The binder covered a largely hydrophobic surface of the transcriptional regulator MraZ from Chloroflexota, formed by helices and neighbouring strands and loops. All structures and binding effects described here were predicted by computation, not measured.

Target sequence: MQSKKECRMFSGQYNTTLNSTNQLTPPQRFGDLLAQGGVVTQGFDRNLMVLTSQAFQELTSRVMSMNLTNPLARMLLRMLLGNANEVALDQTGQLTIPKKLCRIANLQSPTVMVGMGDFFEIWSAEAWSEQETKLTDSEADPSRYSSLNLVMR

Starting binder sequence: SSSIIEELEEALDFVERISGNSDYLRLLKEAYEYVKRAVEEGDDEKAREYYKEFVRYFAIFLFYYLMSSN

Predicted structure:
């Protein structure tokens, strides 16, 4: 499962700058992966997630094939899909982030983009710094995140 | 009253149905027990905090479950 998908993965951590019109310039590799369009939505940690349009279509197709009877699952899917907004690189290589999503993630200059495999995250630099501190806290339980990632894979 | 607890129990049943018994389900059950204990103790602040944590783990699970179909 590693050859072609590994070459098309979002990876790495990049410092970026949100300009006064809510635009970000992703690293070239992230931009190349978004050449056919992307979708930005609310993340799980006061951050944003960006998926390719293809990955988002596959996600929504799977949602539509599920028999969702759990109200909490339906509510969370509405939030994930309902906050989703199409994005694309403009001719100068910039993504424009919807104002509502900038407020949700408290995005300010500077920002950090973090590759997560099939998507990447956008964090304010302050929020990312706090997240990194939590990950190194000896009282944190990193095995919960490892188990969650294993379910993913 | 325990409508929150019932909601979480339904969420656990949902996860078990779609992914089976797993380390992830075990982590969700652990979070559920923290919420249940806080509610039983009448500690509304802790109950609210643990409920938010459960909801966050559940949302992360659902997202990765949906992404894993590729």
């Amino acid at each position: 499962m590693q050859s072609k998908k590994e070459c098309r993965m979002f990876s790495g951590q990049y410092n970026t700058t949100l300009n006064s019109t809510n635009q970000l310039t992703p690293p070239q590799r992230f931009g190349d992966l978004l050449a056919q369009g992307g979708v930005v939505t609310q993340g799980f940690d006061r951050n944003l997630m960006v998926l390719t349009s293809q990955a988002f279509q596959e996600l929504t197709s799977r949602v539509m094939s599920m028999n969702l009877t759990n109200p909490l699952a339906r509510m969370l899917l509405r939030m994930l899909l309902g906050n989703a907004n199409e994005v694309a690189l403009d001719q100068t290589g910039q993504l424009t982030i919807p104002k509502k999503l900038c407020r949700i993630a408290n995005l300010q200059s500077p920002t950090v983009m973090v590759g997560m495999g099939d998507f990447f995250e956008i964090w304010s630099a302050e929020a990312w710094s706090e997240q990194e501190t939590k990950l190194t806290d000896s009282e944190a339980d990193p095995s919960r995140y490892s188990s969650l990632n294993l379910v993913m894979r | 009253s325990s409508s929150i607890i019932e909601e979480l129990e339904e969420a656990l049943d949902f996860v078990e149905r779609i992914s089976g018994n797993s380390d992830y389900l075990r982590l969700l059950k652990e979070a559920y027990e923290y919420v249940k204990r806080a509610v039983e103790e009448g500690d509304d602040e802790k109950a609210r905090e643990y409920y938010k944590e459960f909801v966050r783990y559940f949302a992360i699970f659902l997202f990765y479950y949906l992404m894993s179909s590729n």

The binder was a 70-residue, three-helix miniprotein. Its third helix lay across the target's Phe44, Leu59, Leu72, Leu76 and Phe119, while its first helix met the target loop around Asn70.

## Mutant 1

Binder Phe14, which packed on target Leu68, Asn70 and Ala73, was mutated to Pro. Leu27, against target Ser147, became Asp, and Tyr64, against target Phe119, became Trp. Relative to the starting design, these mutations reduced predicted binding. No reliable pose emerged. Proline may have both disturbed the first helix and removed its aromatic contact.

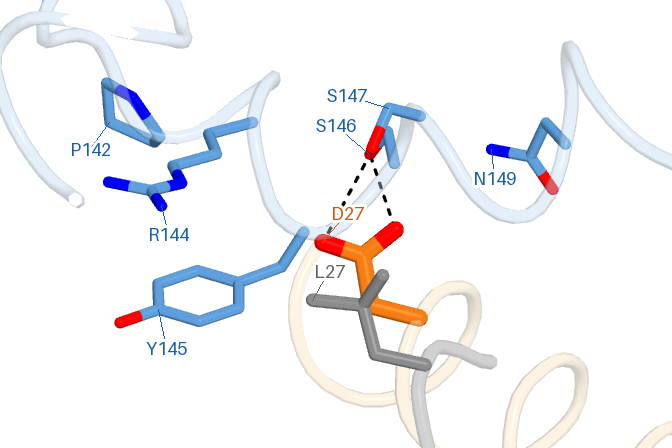
Leu27 to Asp near target Arg144, Tyr145 and Ser147, with the old side chain gray, the new one orange and target residues blue. Here and below, any dashes link polar atoms that lie close in one sampled model; the description keeps to bonds found in a majority of the models.

## Mutant 2

The mutations were Ile18 to Leu, where the binder grazed target Met66, and Tyr64 to Phe, against target Phe119. Predicted binding held. Both contacts persisted, suggesting that the tyrosine hydroxyl was dispensable. Binder Leu62 gained packing on target Met66 and binder Ser68 a backbone hydrogen bond to target Arg62, without evident benefit.

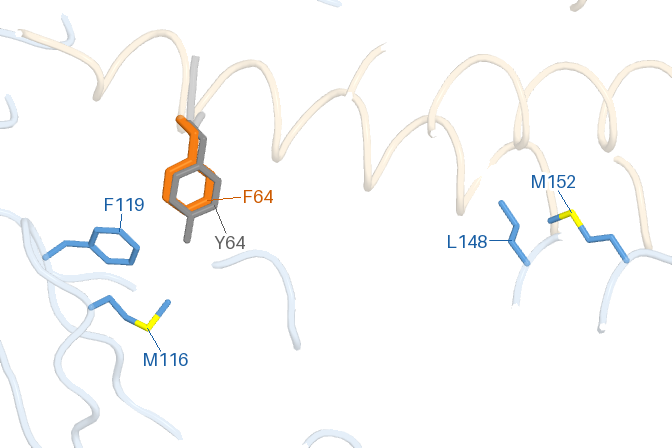
Tyr64 to Phe beside target Met116 and Phe119.

## Mutant 3

Phe14 to Leu and Ile18 to Thr altered the contacts near target Asn70 and Met66. They came with Phe63 to Trp, in a pocket of target Phe44, Met49, Leu51, Leu59 and Phe119, and Leu66 to Ala, against target Leu59, Arg62 and Val63. Once these were introduced, the design became a weaker predicted binder, with no dependable pose. Tryptophan may have crowded the pocket while alanine left a gap beside it.

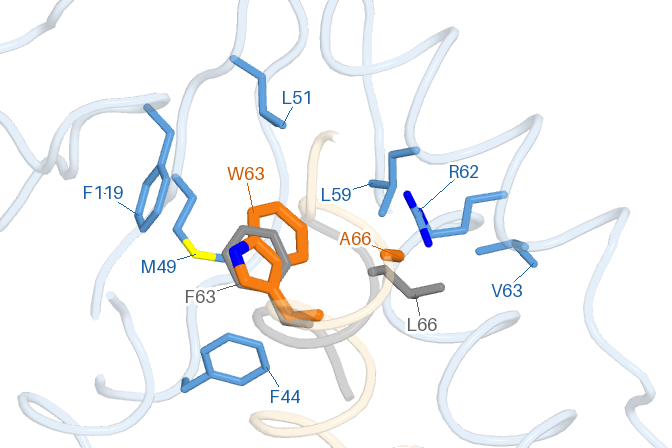
Phe63 to Trp and Leu66 to Ala among target Phe44, Leu59, Val63 and Phe119.

## Mutant 4

Ala11 to Leu enlarged a residue that brushed target Asn70 and Leu72. Phe14 to Ala and Leu66 to Val shrank residues packed near target Ala73 and Val63, respectively. The bottom line was much poorer predicted binding. The binder could not be placed with confidence, plausibly because hydrophobic packing was stripped from separate parts of the interface.

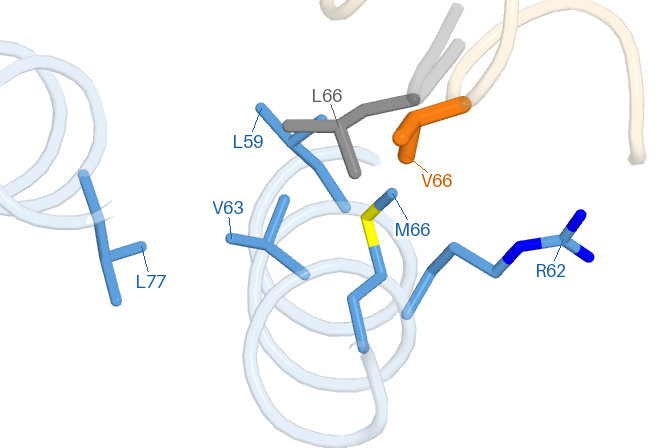
Leu66 to Val facing target Leu59, Arg62 and Val63.

## Mutant 5

This mutant combined Leu27 to Arg, Tyr57 to Phe, Phe61 to Val and Tyr64 to Val. Leu27 had packed on target Ser147 and Tyr64 on target Phe119, while Tyr57 skimmed target Arg144 and Phe61 made no lasting contact. The effect on predicted binding was essentially nothing. None of the new side chains touched the target consistently, although binder Ser68 gained a backbone hydrogen bond to target Arg62. The lost contacts were probably peripheral.

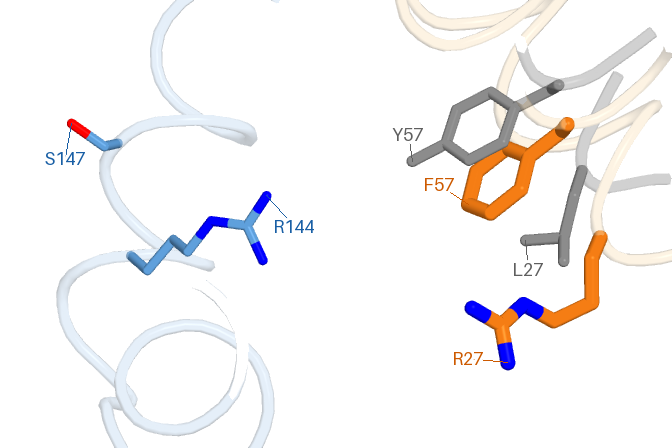
Leu27 to Arg and Tyr57 to Phe near target Arg144 and Ser147.

## Mutant 6

Phe14 to Ser removed the ring against target Leu68, Asn70 and Ala73, and Met67 to His replaced a side chain lying on target Leu51, Leu59 and Asp118. Predicted binding worsened sharply, and the pose was uncertain. Both mutations put polar groups where nonpolar ones had packed, so either could have been responsible.

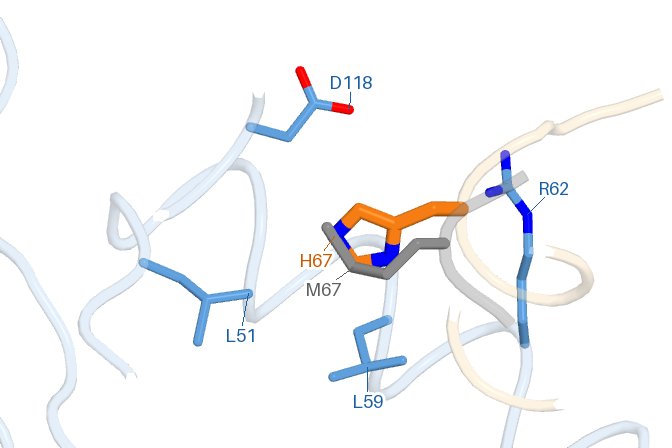
Met67 to His beside target Leu51, Leu59 and Asp118.

## Mutant 7

Binder Arg56, which formed a salt bridge with target Asp45, became Gln. Tyr64, on target Phe119, became Thr, and Leu66, on target Leu59, Arg62 and Val63, became Tyr. With these in place, the design was a far weaker predicted binder and had no credible pose. Since valine had been tolerated at binder position 64, the lost charge pair and the bulky ring at 66 were likelier causes.

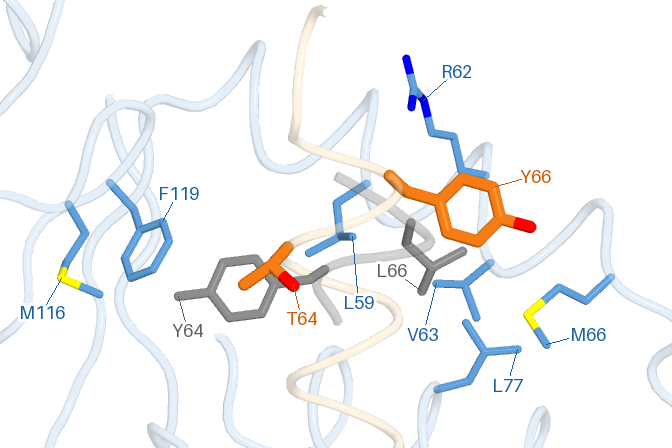
Leu66 to Tyr and Tyr64 to Thr near target Leu59, Val63 and Phe119.

## Mutant 8

Leu27 to Tyr, by target Ser147, and Phe63 to Val, in the target's Phe44 pocket, accompanied Tyr65 to Glu and Ser69 to Gln. Both Tyr65 and Ser69 had packed on target Arg62, with Tyr65 also hydrogen-bonding to it and touching target Met66. The net result was poorer predicted binding, without a trustworthy pose. Valine probably underfilled the pocket, and any attraction between the glutamate and the target arginine did not compensate.

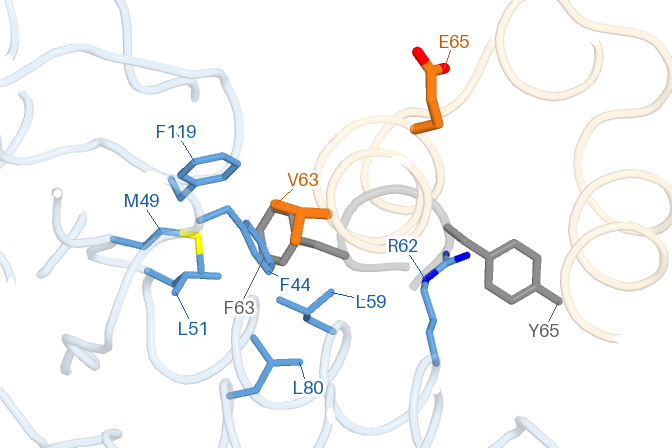
Phe63 to Val and Tyr65 to Glu near target Phe44, Arg62 and Phe119.

## Mutant 9

The mutations were Asp23 to Asn, away from the interface; Ala59 to Glu, against target Phe44 and Leu76; Phe63 to Leu, in the adjoining pocket; and Tyr65 to His, by target Arg62 and Met66. They greatly reduced predicted binding. No convincing pose remained. A carboxylate on a nonpolar patch and the loss of the pocket's aromatic ring were both plausible causes.

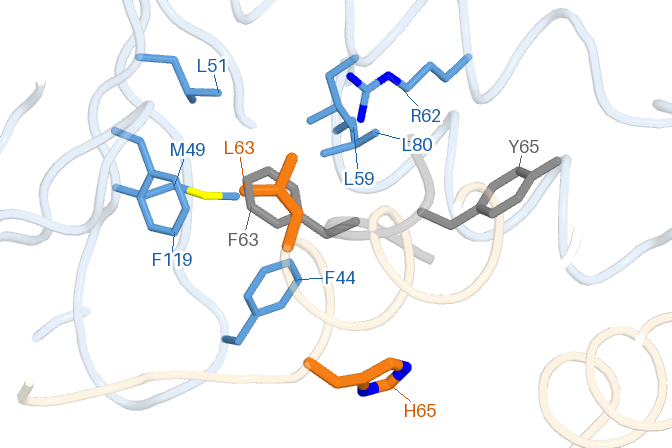
Phe63 to Leu and Tyr65 to His near target Phe44, Leu59 and Arg62.

## Mutant 10

Ala11 to Ser changed a binder residue that lightly touched target Asn70 and Leu72. Predicted binding improved, and this replaced the starting sequence as the best design so far. Ser11 hydrogen-bonded to target Asn70. With no other mutation present, the gain belonged to the serine, whose hydroxyl apparently supplied a polar partner while adding little bulk.

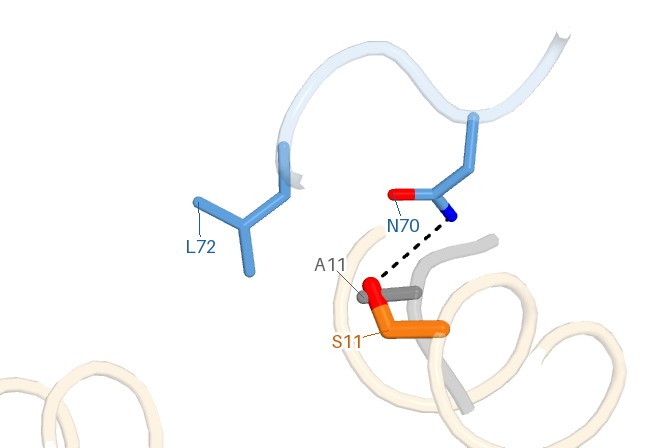
Ala11 to Ser beside target Asn70 and Leu72.

## Mutant 11

On the Ser11 design, Leu27, now against target Leu148, became Met, and Tyr50, off the interface, became Gln. Ala59, on target Phe44 and Leu76, became Tyr, and Tyr64, on target Phe119, became Trp. The design became neither a tighter nor a weaker predicted binder. Tyr59 reached additionally to target Leu72 and Met75, Met27 moved to target Val151, and Trp64 stayed on target Phe119. Binder Phe58 lost its packing on target Leu76, so the added bulk may simply have traded contacts.

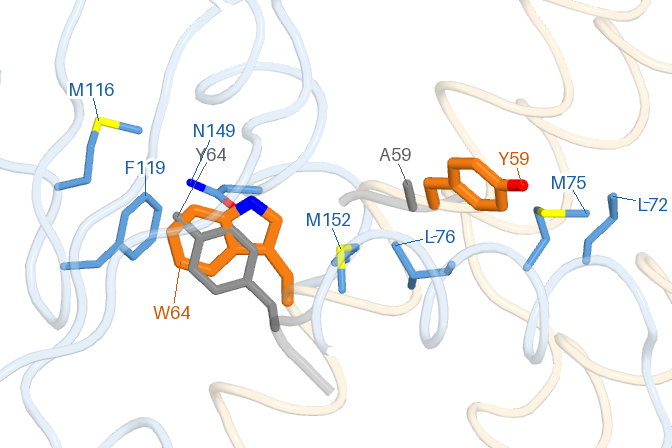
Ala59 to Tyr and Tyr64 to Trp near target Met75, Leu76 and Phe119.

## Mutant 12

Phe58 to Met, against target Leu72, Ala73 and Leu76, was paired with Ala59 to Gly, against target Phe44 and Leu76. The bottom line was improved predicted binding, and both were carried forward. Met58 kept the ring's partners, while Gly59 only skimmed the surface. Binder Phe54, Leu62 and Phe63 gained packing on target Leu72, Leu76 and Leu80, respectively, though contacts with target Leu77 and Met66 were lost. Together, the slimmer residues may have let the helix seat better.

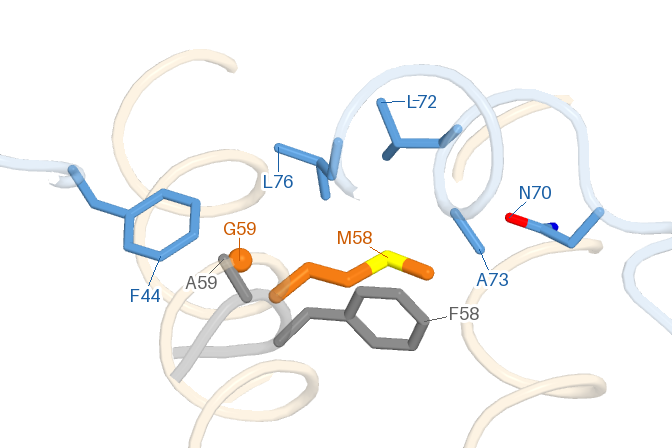
Phe58 to Met and Ala59 to Gly over target Phe44, Leu72 and Leu76.

## Mutant 13

Glu53 to Arg changed a residue with no stable target contact. Gly59 to Leu and Tyr65 to Phe changed light contacts with target Phe44 and Leu76, and with target Arg62 and Met66, respectively. Relative to the best design so far, predicted binding fell steeply. Arg53 hydrogen-bonded to the backbone of target Met152, Leu59 packed on target Met75 and Leu76, and Phe65 disengaged. The pose shifted, breaking the bond from binder Ser11 to target Asn70. Either new contact could have displaced the binder, and size alone was a poor explanation, given the earlier tolerance of Tyr59.

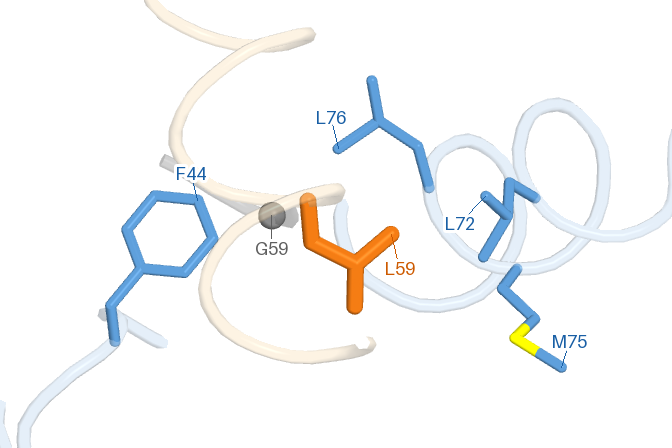
Gly59 to Leu among target Phe44, Met75 and Leu76.

## Mutant 14

Phe14 to Tyr changed the ring on target Asn70 and Ala73. It came with Glu7 to Leu, Ile18 to Leu and Ser69 to Pro, at residues that grazed target Leu72, Met66 and Arg62, respectively. Predicted binding improved, and all were kept. Leu7 packed on target Pro71 and Leu72, and Tyr14 retained the ring's packing while hydrogen-bonding to the backbone of target Asn67. These were the likeliest contributors, since Leu18 and Pro69 remained marginal contacts.

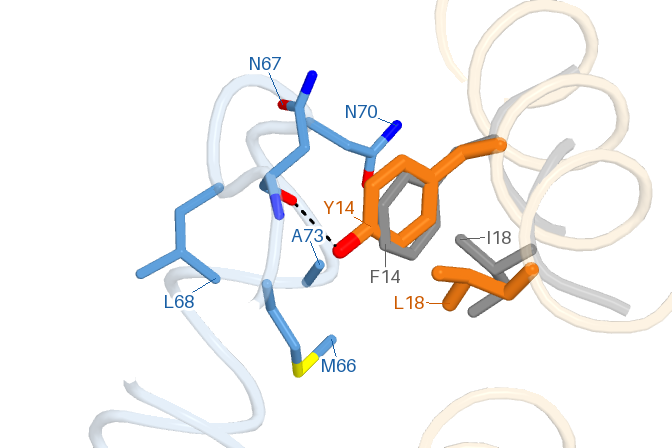
Phe14 to Tyr and Ile18 to Leu beside target Met66, Asn67 and Asn70.

## Mutant 15

Leu28 to Met, Glu45 to Lys and Phe61 to Ala all changed binder residues without persistent target contacts. Once they were introduced, the design became a tighter predicted binder and the best design so far. The new residues also stayed clear of the target. Binder Tyr14 and Leu18 gained packing on target Asn67 and Met66, respectively, while binder Tyr57 left target Leu148. The contacts did not clearly explain the gain, though repacking within the binder was possible.

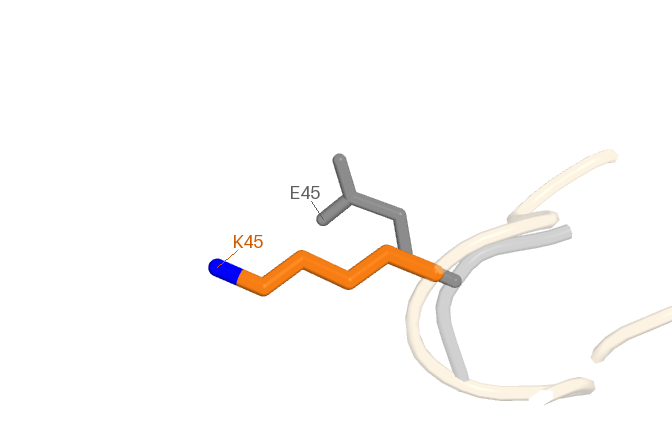
Glu45 to Lys, with no target residue close enough to be drawn.

## Mutant 16

Gly59 to Asp, just touching target Phe44 and Leu76, was combined with Pro69 to Val, just touching target Arg62. The upshot was poorer predicted binding. Val69 remained a marginal contact. Asp59 packed on target Phe44 and Leu76, but binder Val55 and Met58 lost target Leu76, and binder Phe63 lost target Leu51. Burying a charge on this nonpolar patch was probably costly, as suspected for Glu59.

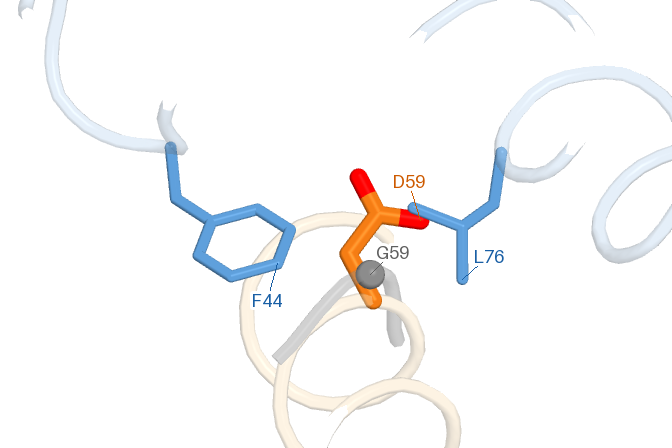
Gly59 to Asp against target Phe44 and Leu76.

## Mutant 17

Glu10 to Asp shortened a residue that brushed target Asn70, while Arg26 to Asp and Arg37 to Lys lay off the interface. They did essentially nothing to predicted binding and were not kept. Asp10 still brushed target Asn70, and binder Phe63 lost its packing on target Leu51. These charged side chains apparently contributed little.

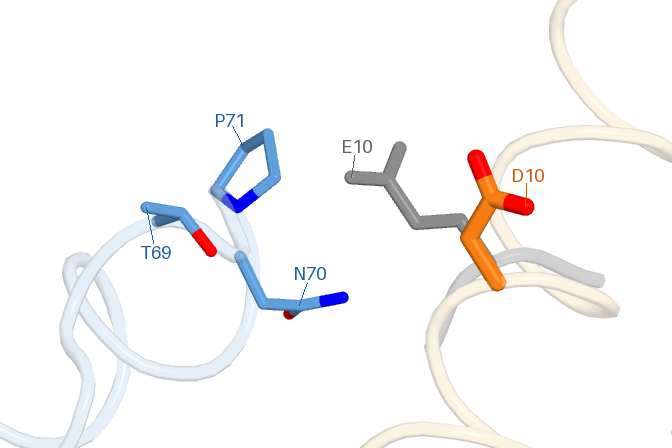
Glu10 to Asp near target Thr69, Asn70 and Pro71.

## Mutant 18

Leu27 to Asn and Glu40 to Ala changed second-helix residues that had no regular target contact in the best design so far. Predicted binding held, and that design stood. Neither replacement engaged the target, which likely explained the indifference.

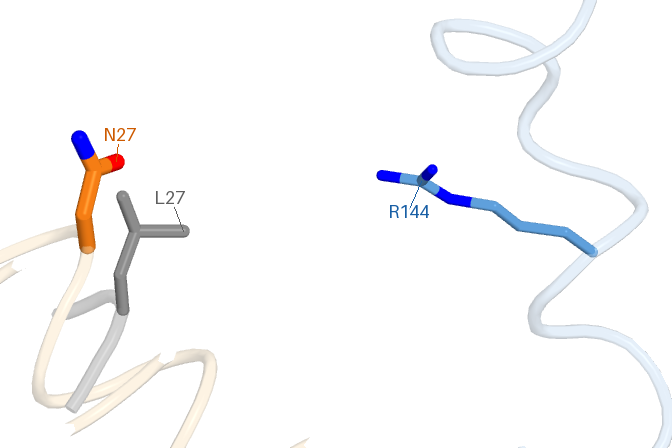
Leu27 to Asn near target Arg144.

## The final design

Mutant 15 was the best overall, with a confidently modelled interface and far better predicted binding than the start. It carried Leu7, Ser11, Tyr14, Leu18, Met28, Lys45, Met58, Gly59, Ala61 and Pro69.

Final binder sequence: SSSIIELLEESLDYVERLSGNSDYLRLMKEAYEYVKRAVEEGDDKKAREYYKEFVRYMGIALFYYLMSPN

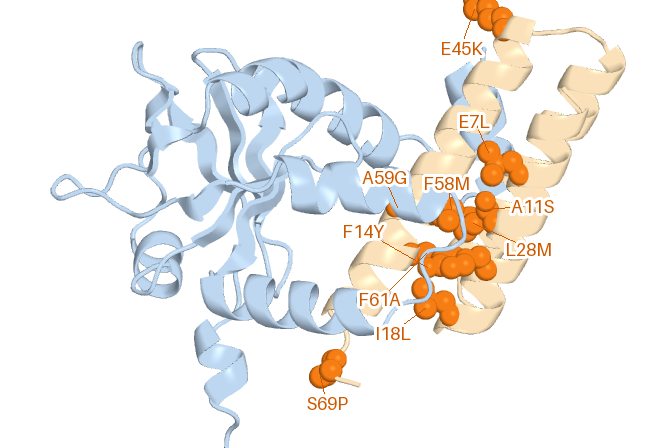
The final complex, with the target pale blue, the binder pale orange and side chains that differ from the start as orange spheres.

## What the target wanted

The predictions favored a hydrophobic third helix on the binder, with Phe63 in the pocket of target Phe44, Met49, Leu51, Leu59, Leu80 and Phe119, and Leu66 and Met67 alongside. Flexible Met58 paired with tiny Gly59 suited the patch around target Leu76, and binder Arg56 supplied a salt bridge to target Asp45. On the first helix, they favored nonpolar Leu7 against target Pro71 and Leu72, a small hydroxyl at 11 for target Asn70, and an aromatic ring at 14, with tyrosine able to reach the backbone of target Asn67.

The predictions disfavored acidic residues at binder position 59, nonaromatic residues at 14, and replacement of Phe63, Tyr65, Leu66 or Met67, although each of these was tested only alongside other mutations. Binder positions 27 and 64 tolerated varied side chains, and added contacts were no guarantee of better predicted binding when they came at the expense of existing ones.